# Side-chain changes in a minibinder against a Francisella ArsR/SmtB family transcription factor

Target sequence: MKEELFDKKYNDITLLSKALSHPARIMILETLLQEEECVGDLVKRLPLAQATISQHLKELNKIGLLCMKVQGKKNFYCINKKRFNKLYEIFSNSLDDILNK

Starting binder sequence: SSSPALQLLRAAVIPWAGVELLGRPGAGRRIQRVVERIQRADTDEEIEAAVEEIAKELSPETAEKIRSIMRELLARRNS

Here is the predicted structure of the unmutated complex.
Amino acid sequence: MKEELFDKKYNDITLLSKALSHPARIMILETLLQEEECVGDLVKRLPLAQATISQHLKELNKIGLLCMKVQGKKNFYCINKKRFNKLYEIFSNSLDDILNK
Amino acid sequence: SSSPALQLLRAAVIPWAGVELLGRPGAGRRIQRVVERIQRADTDEEIEAAVEEIAKELSPETAEKIRSIMRELLARRNS
Repeated sequence: MKEELFDKKYNDITLLSKALSHPARIMILETLLQEEECVGDLVKRLPLAQATISQHLKELNKIGLLCMKVQGKKNFYCINKKRFNKLYEIFSNSLDDILNK
Repeated sequence: SSSPALQLLRAAVIPWAGVELLGRPGAGRRIQRVVERIQRADTDEEIEAAVEEIAKELSPETAEKIRSIMRELLARRNS
């Protein structure tokens, strides 16, 4: 139990760090902070292949940093600010627990 | 394959700095610099230098959080 709790909290701590540690994901996040975008528009704006953008969008979406809405035939992504703040809170609490604070 | 303490420091520094910098102009370049600095640092001296450079770009509150966790984790690493 103690080891399982430690491993879970370590993983919680690394969630945001992993998300922010790839230049491609930082470029996508910075773009989405300005406006919501579909994959096709991200491909036009970023020096990244479509497959790369799609893979990183999937990774960011999996951890809850994005929201998606369908508009016509396109899927648009935006920053899920409420979920981002929640993940940051979880990160902070897990780190405090590991450090016994 | 770095020490557990260094892995934890990197895991804490990047979100603390990244969240603050993500809201500022030039976020992509600033965050990439933070990541590169903390991931390259391995010796105690390199870690202290990297944290100091990162902290200079941040609010006093965030800078102190990062300095405090650095000191704590380096103390655990060396005990």

All structures and outcomes described here came from computer prediction, and none from experiment.

## Binder helix 2 and target residues 21 to 26

The starting binder served as the initial reference, the best design so far against which a mutant was compared. Ile31→Met gave a predicted gain, and this mutant became the reference. Both side chains lay against target Ile26 from helix 2 of the binder, but methionine is unbranched and flexible and may have fitted that hydrophobic neighbor more easily. Farther away, binder Leu8 reached target Ile98, and binder Arg76 formed a hydrogen bond to the backbone of target Leu99.

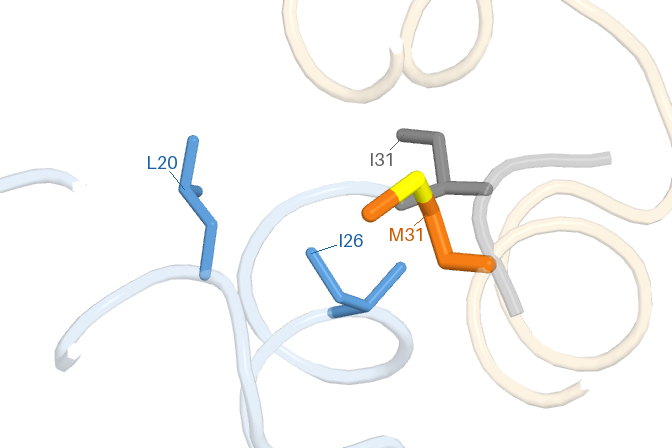
Binder Ile31→Met beside target Leu20 and Ile26, with the old side chain in gray, the new one in orange and target residues in blue. Only one of the repeated predictions is pictured each time, with dashes for its possible hydrogen bonds; some don't hold up in repeat predictions, and the text doesn't count them.

Val35→Ala was predicted to bind more weakly and was discarded. Valine in helix 2 had rested on target Ser21, which the lone methyl group of alanine hardly reached. A new hydrogen bond from the backbone of binder Ala11 to target Ser17 apparently did not make up for the lost packing.

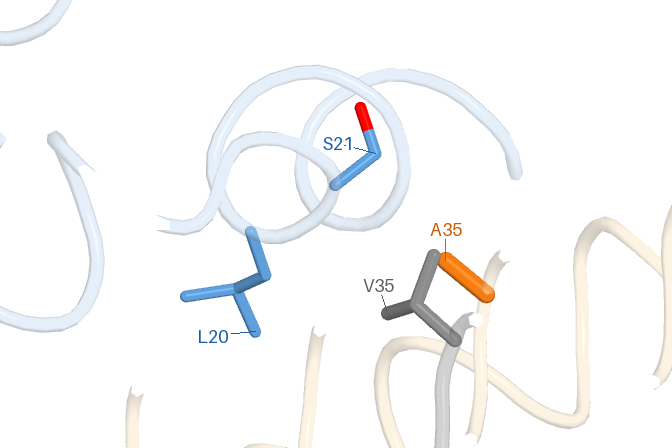
Binder Val35→Ala with target Leu20 and Ser21.

## Binder helices 1 and 4 and the target's C-terminal region

With Glu72→Lys, predicted affinity decreased, so glutamate stayed. This helix 4 residue had formed a salt bridge with target Lys101 in the starting complex, although in the reference it only brushed Lys101 and Leu99. Lysine made just a glancing contact with target Asn100. Placing a positive charge near Lys101 probably turned a loose attraction into a repulsion.

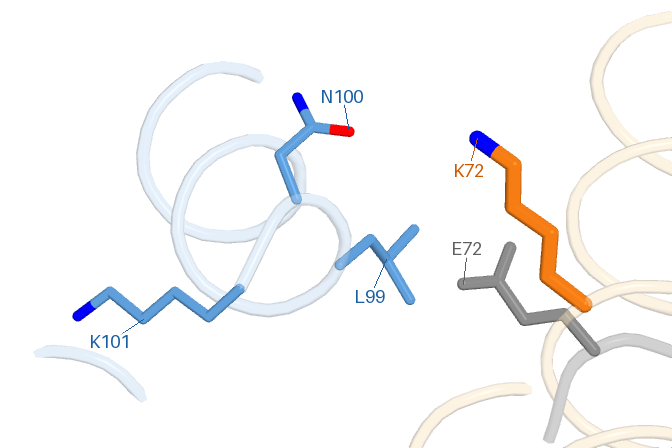
Binder Glu72→Lys with target Leu99, Asn100 and Lys101.

Ala11→Asp/Trp16→Arg produced a large predicted loss and was rejected. In helix 1, Trp16 had lain across target Tyr88, Phe91 and Leu95, while Ala11 had lightly touched Ile13, Ser17 and Phe91. The mutant could not be placed reliably on the target, so its contacts were unknown. Bringing charges to this mostly nonpolar surface and removing the broad indole ring were both plausible causes, and the double mutant could not separate them.

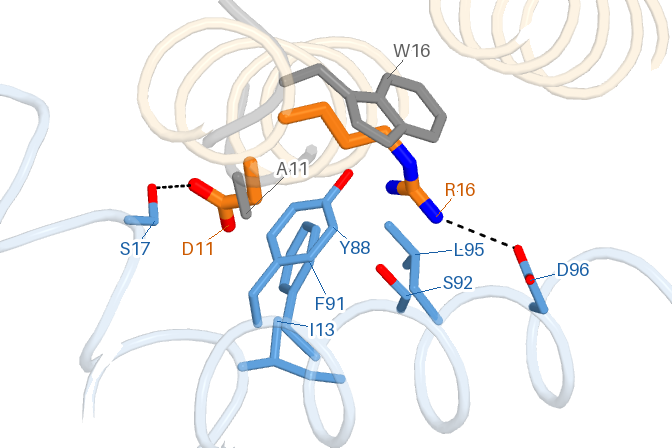
Binder Ala11→Asp/Trp16→Arg with target Ile13, Ser17, Tyr88, Phe91 and Leu95.

Ile69→Thr was expected to be a stronger binder and replaced the reference. Isoleucine in helix 4 had packed against target Leu95 and Leu99, whereas the smaller, more polar threonine only skimmed Leu99. The contacts did not explain the gain, since hydrophobic packing was given up and nothing new appeared.

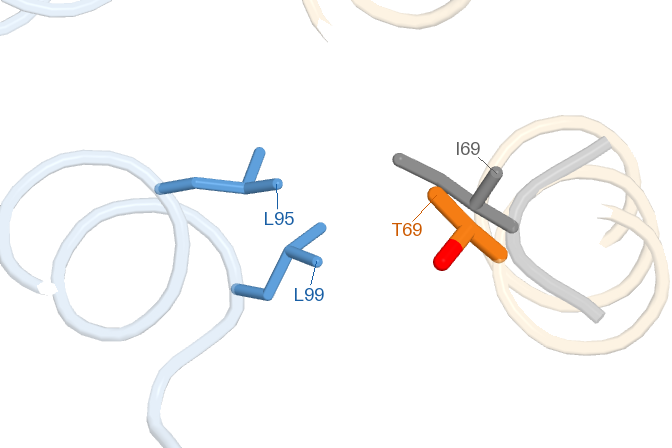
Binder Ile69→Thr with target Leu95 and Leu99.

Leu8→Phe ranked far worse, and leucine was retained. From the early part of helix 1, leucine had touched target Tyr10, Ile13, Leu95 and Ile98. Phenylalanine kept only Leu95, although binder Ile14 now met target Ser21. The rigid ring probably did not fit the space between these target helices, even though it was hydrophobic like the side chain it replaced.

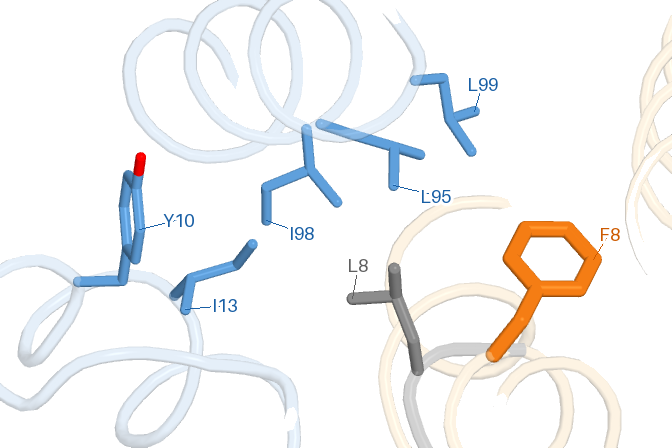
Binder Leu8→Phe with target Tyr10, Ile13, Leu95 and Ile98.

## Binder helices 1 and 2 and target residues 13 to 33

Predicted affinity increased with Gly28→Ala/Val35→Leu, and both helix 2 mutations were carried forward. Gly28 had made a backbone hydrogen bond to target Glu30; alanine instead set its methyl group against target Ile26 and Met27. Leucine at position 35 kept valine's contact with target Ser21 and extended to His22 and Pro23. Binder Leu22 also gained contact with target Leu29 and Glu30. The longer reach of leucine complemented the earlier result with Val35→Ala, and alanine generally stabilizes a helix better than glycine, so either mutation could have contributed.

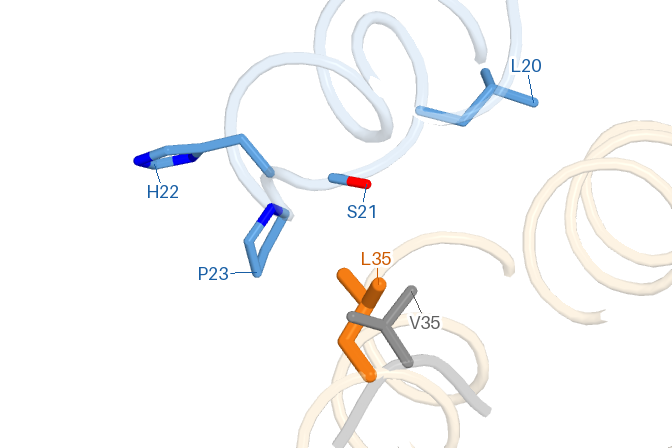
Binder Val35→Leu with target Ser21, His22 and Pro23.

Ile14→Tyr/Gly26→Tyr/Met31→Ser was predicted to bind much more weakly and was dropped. Tyr14 in helix 1 preserved isoleucine's contacts with target Ser17 and Leu20 and added Ser21. In the loop, Gly26 had grazed target Glu30, but tyrosine found no lasting partner, and Ser31 no longer covered target Ile26. Binder Trp16 lost target Tyr88, and binder Ala27 lost its packing and backbone hydrogen bond with target Glu30. Binder Pro15 and Leu22 picked up target Tyr88 and Ile26, respectively, suggesting a shifted interface for which no single mutation could be blamed.

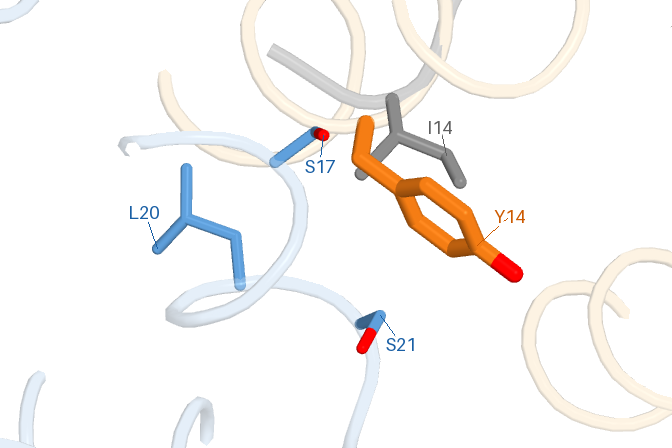
Binder Ile14→Tyr with target Ser17, Leu20 and Ser21.

Ala11→Glu alone caused a large predicted loss, leaving the reference in place. Alanine had sat at the margin of target Ile13, Thr14, Ser17 and Phe91, and with glutamate the model found no dependable binding arrangement. In this version of helix 1, the longer, charged side chain may have been hard to accommodate, but there were no reliable contacts to confirm it.

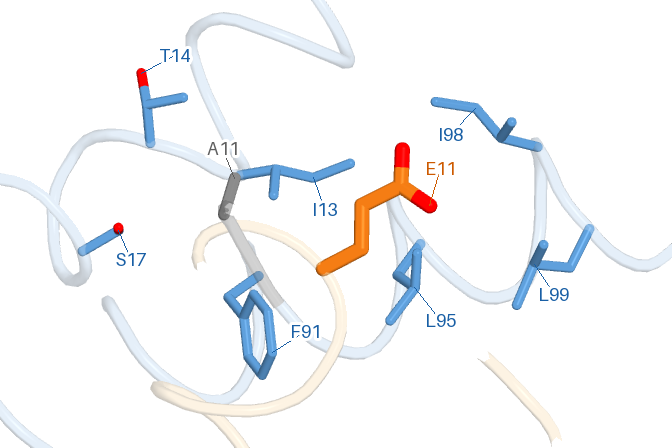
Binder Ala11→Glu, overlaid on the reference pose, with target Ile13, Thr14, Ser17 and Phe91.

Arg29→Glu left predicted affinity essentially unchanged and was not adopted. Neither side chain at this helix 2 position held a persistent contact with the target, which probably explained why even a charge reversal mattered so little.

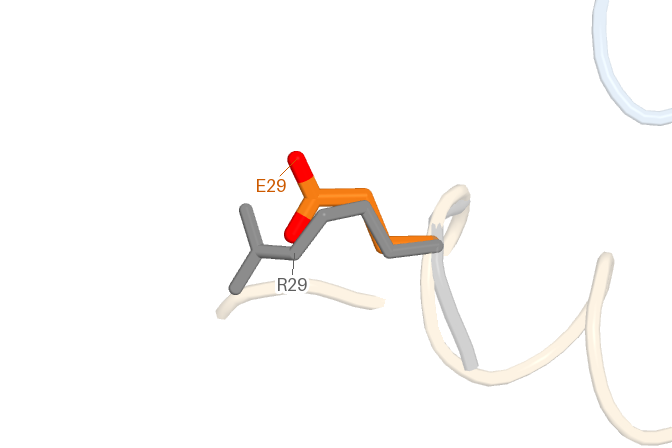
Binder Arg29→Glu, with no target residue near enough to be drawn.

Leu22→Tyr was expected to be a much weaker binder and was set aside. Leucine, late in helix 1, had fitted against target Leu29, Glu30 and Leu33. Tyrosine held on to both leucines but lost Glu30, and the distant contact between binder Leu8 and target Ile98 also disappeared. A bulky ring with a polar tip was probably too much for this largely aliphatic site and may have displaced the helix.

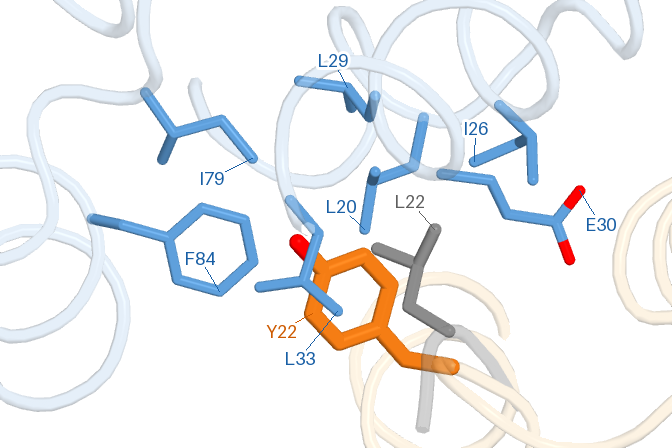
Binder Leu22→Tyr with target Leu29, Glu30, Leu33 and Phe84.

## Binder helix 1 and the target surface around Phe91

Ala11→Glu/Pro15→Val/Arg77→Ala ranked better and became the reference with all three mutations. Val15 kept proline's contacts with target Leu16, Ser17 and Phe91 and added Tyr88. Glu11 now packed against target Thr14, Ser17 and Phe91, which alanine had only approached. Position 77 in helix 4 had no stable target contact before or after. Elsewhere, binder Glu72 settled against target Leu99, while binder Leu8 lost target Tyr10.

The same Ala11→Glu mutation had given a large predicted loss on its own, so its effect evidently depended on context. Proline lacks a backbone NH, which in a regular helix would bond to the carbonyl four residues earlier, here that of residue 11. Valine may therefore have regularized helix 1 and let glutamate fit, although no mutant isolated this effect.

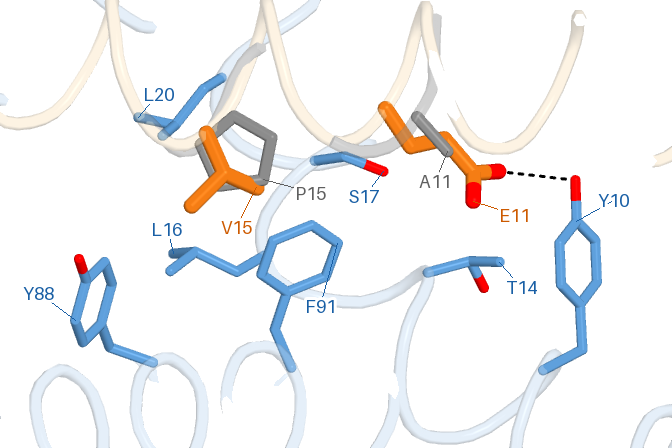
Binder Ala11→Glu/Pro15→Val with target Thr14, Leu16, Ser17, Tyr88 and Phe91.

Leu8→Ala made no appreciable difference to predicted affinity, and the reference kept leucine. Packing against target Leu95 and Ile98 gave way to faint contact with Phe91 and Ile98. Binder Glu11 also lost target Thr14, and binder Arg76 lost a hydrogen bond to the backbone of target Ile98. Taken with Leu8→Phe in an earlier background, this suggested that position 8 tolerated a smaller side chain more readily than a larger one.

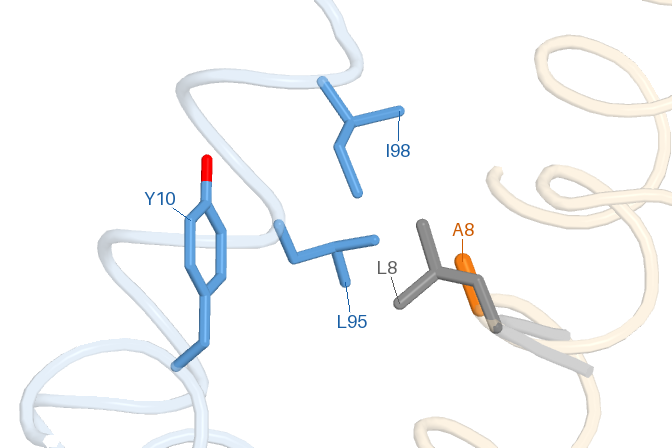
Binder Leu8→Ala with target Tyr10, Leu95 and Ile98.

Gln7→Asp ranked about level with the reference and was not kept. Neither residue engaged the target consistently, so the added negative charge near the start of helix 1 presumably remained in solvent.

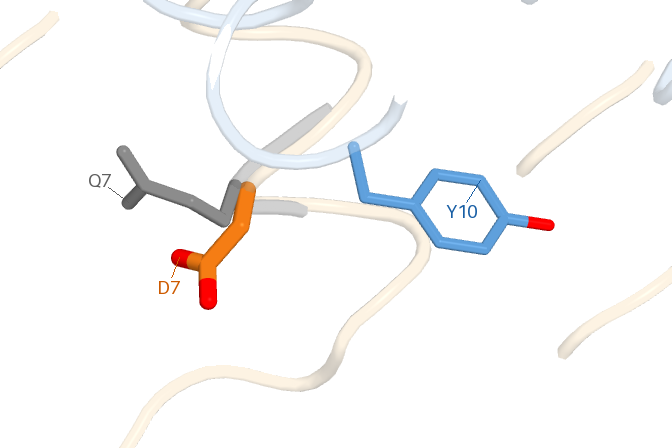
Binder Gln7→Asp with target Tyr10.

## The target-facing sides of binder helices 1 and 2

For Ala12→Trp/Leu35→Ala, predicted affinity decreased sharply, and neither mutation was retained. Alanine at position 12 had touched target Phe91; tryptophan spread onto Leu95 and Ile98 as well, while binder Leu8 lost its hold on Leu95. Ala35 gave up target His22 and Pro23 and scarcely reached Ser21. Binder Glu11 gained a hydrogen bond to target Ser17, and binder Ile14 met target Ser21, but these additions did not rescue the mutant. Shortening position 35 had been unfavorable before, and crowding by tryptophan may have added to the cost.

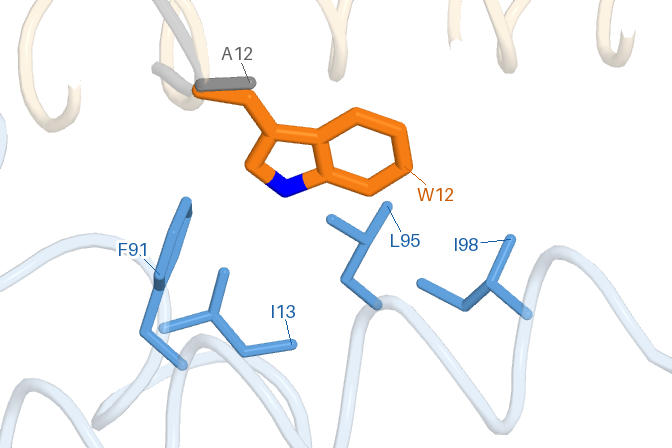
Binder Ala12→Trp with target Phe91, Leu95 and Ile98.

Leu8→Gln/Leu35→Ile was predicted to bind about as tightly as the reference, which remained unchanged. Isoleucine reproduced leucine's contacts with target Ser21, His22 and Pro23, as might be expected from a hydrophobic side chain of equal size. Gln8 kept target Ile98 but not Leu95, consistent with the modest demands of that position. Binder Ile14 gained target Ser21, and binder Glu11 lost target Thr14.

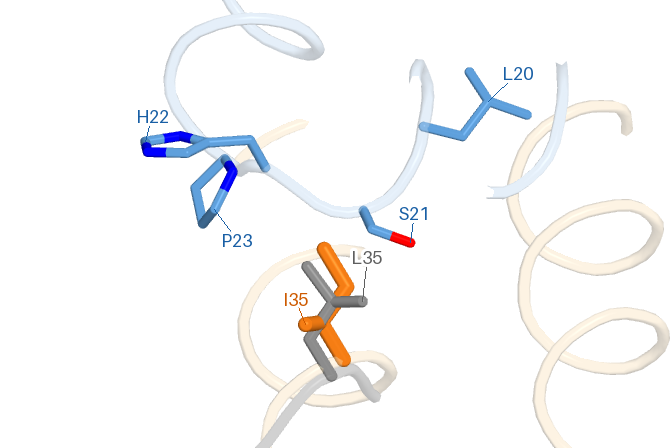
Binder Leu35→Ile with target Ser21, His22 and Pro23.

Glu11→Ala/Gly26→Arg/Ala28→Leu gave a predicted loss and was discarded. Ala11 exchanged glutamate's packing on target Thr14, Ser17 and Phe91 for a backbone hydrogen bond to Ser17. Arg26 formed no stable contact, even though glycine had been close to the oppositely charged target Glu30. Leu28 added target Ile26 to alanine's contact with Met27, but binder Met31 lost Ile26, and binder Leu35 lost target Ser21 and His22. Binder Leu8, Ile14 and Pro25 newly touched target Ile13, Ser21 and Glu30, respectively. The larger residue at position 28 may have levered helix 2 away, though the other mutations could also have been responsible.

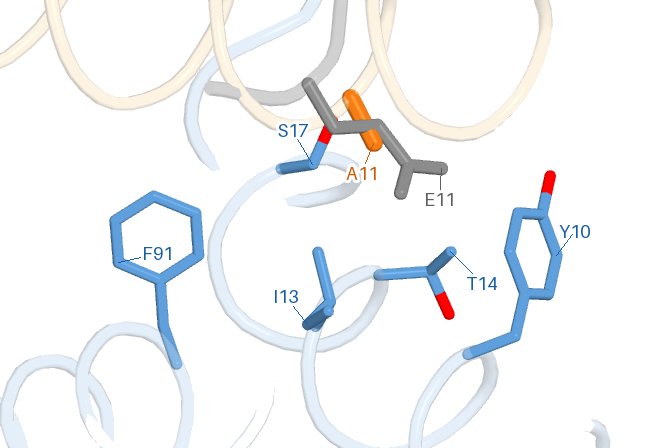
Binder Glu11→Ala with target Thr14, Ser17 and Phe91.

Trp16→Lys/Ala27→Ser/Met31→Ile ranked much worse and was rejected. Tryptophan had covered target Tyr88 and Leu95, whereas lysine touched only Phe91. Ser27 in helix 2 hydrogen-bonded to target Glu30 through both backbone and side chain, where alanine had made little contact. Ile31 still met target Ile26 but reversed an earlier predicted gain. Binder Leu8 gained target Ile13, while binder Ile14 and Leu35 lost target Ser17 and Pro23, respectively. As with the Arg16 mutant, removal of the indole was a likely but unisolated cause, and the new hydrogen bonds did not compensate.

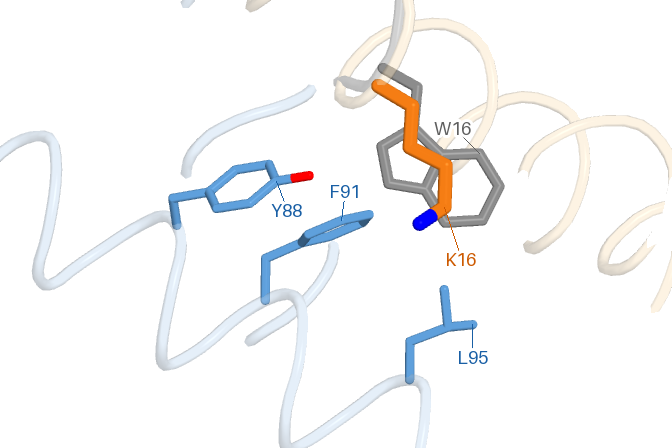
Binder Trp16→Lys with target Tyr88, Phe91 and Leu95.

Glu11→Val/Ala28→Val/Leu35→Gly was expected to be a weaker binder and was not carried forward. Val11 matched glutamate's contacts with target Thr14, Ser17 and Phe91, and Val28 extended from target Met27 to Pro23 and Ile26. Gly35, lacking a side chain, abandoned target Ser21, His22 and Pro23, and binder Leu22 lost target Phe84. The vacancy at position 35 was the simplest explanation, though glycine and valine could also have made helix 2 less stable.

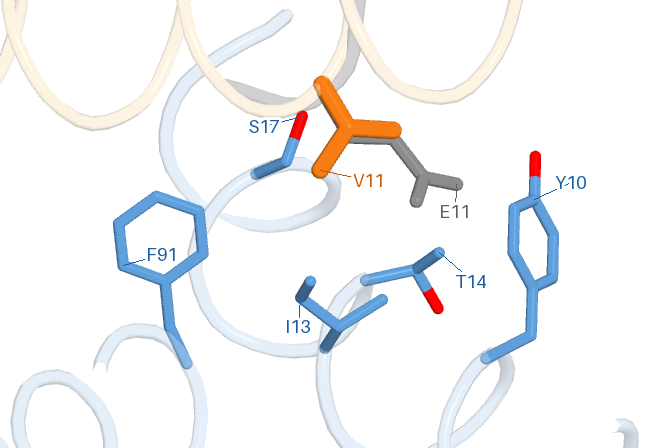
Binder Glu11→Val with target Thr14, Ser17 and Phe91.

## The complete interface

The best design overall carried Ala11→Glu/Pro15→Val/Gly28→Ala/Ile31→Met/Val35→Leu/Ile69→Thr/Arg77→Ala. It was predicted to bind far more tightly than the starting binder, and its interface was modelled with confidence.

Final binder sequence: SSSPALQLLREAVIVWAGVELLGRPGAARRMQRVLERIQRADTDEEIEAAVEEIAKELSPETAEKIRSTMRELLARANS

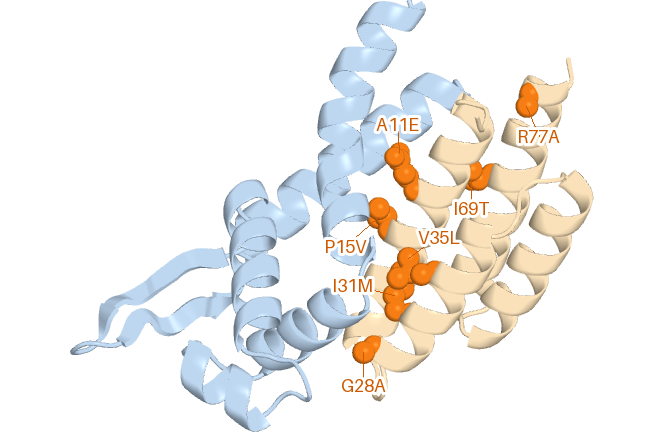
The whole final complex, with the target in pale blue, the binder in pale orange and side chains that differ from the start as orange spheres.

The predictions favored a mainly hydrophobic binder face with side chains matched to the available space. Helix 1 supplied its center: binder Val15, Trp16 and Val19 together covered target Leu16, Phe84, Tyr88, Phe91 and Leu95, while binder Ile14 lay against target Ser17 and Leu20. Binder Leu22 met target Leu29, Glu30, Leu33 and Phe84, where the aliphatic residue was much preferred to tyrosine. Glutamate at binder position 11 was favored only in the background containing Val15 and Ala77.

In helix 2, the predictions favored a small alanine at position 28 against target Met27, a flexible methionine at 31 against target Ile26, and leucine or isoleucine at 35 across target Ser21, His22 and Pro23. Binder Gln32 also rested on target Pro23. In helix 4, Glu72, Leu73 and Arg76 gathered around target Leu99, with the arginine bonding to the target backbone, and threonine was preferred to isoleucine at 69. Binder positions 7 and 29 accepted acidic residues, and position 8 accepted smaller or polar ones, with little predicted effect.

The predictions argued against aromatic rings at binder positions 8 and 22, lysine at 72, and shortening position 35. Less directly, because the evidence came from combined mutations, they also disfavored a charged residue in place of Trp16 and bulkier residues at positions 12, 14, 26 and 28. Across these mutants, extra contacts from one side chain seldom brought a predicted gain when established packing was lost elsewhere.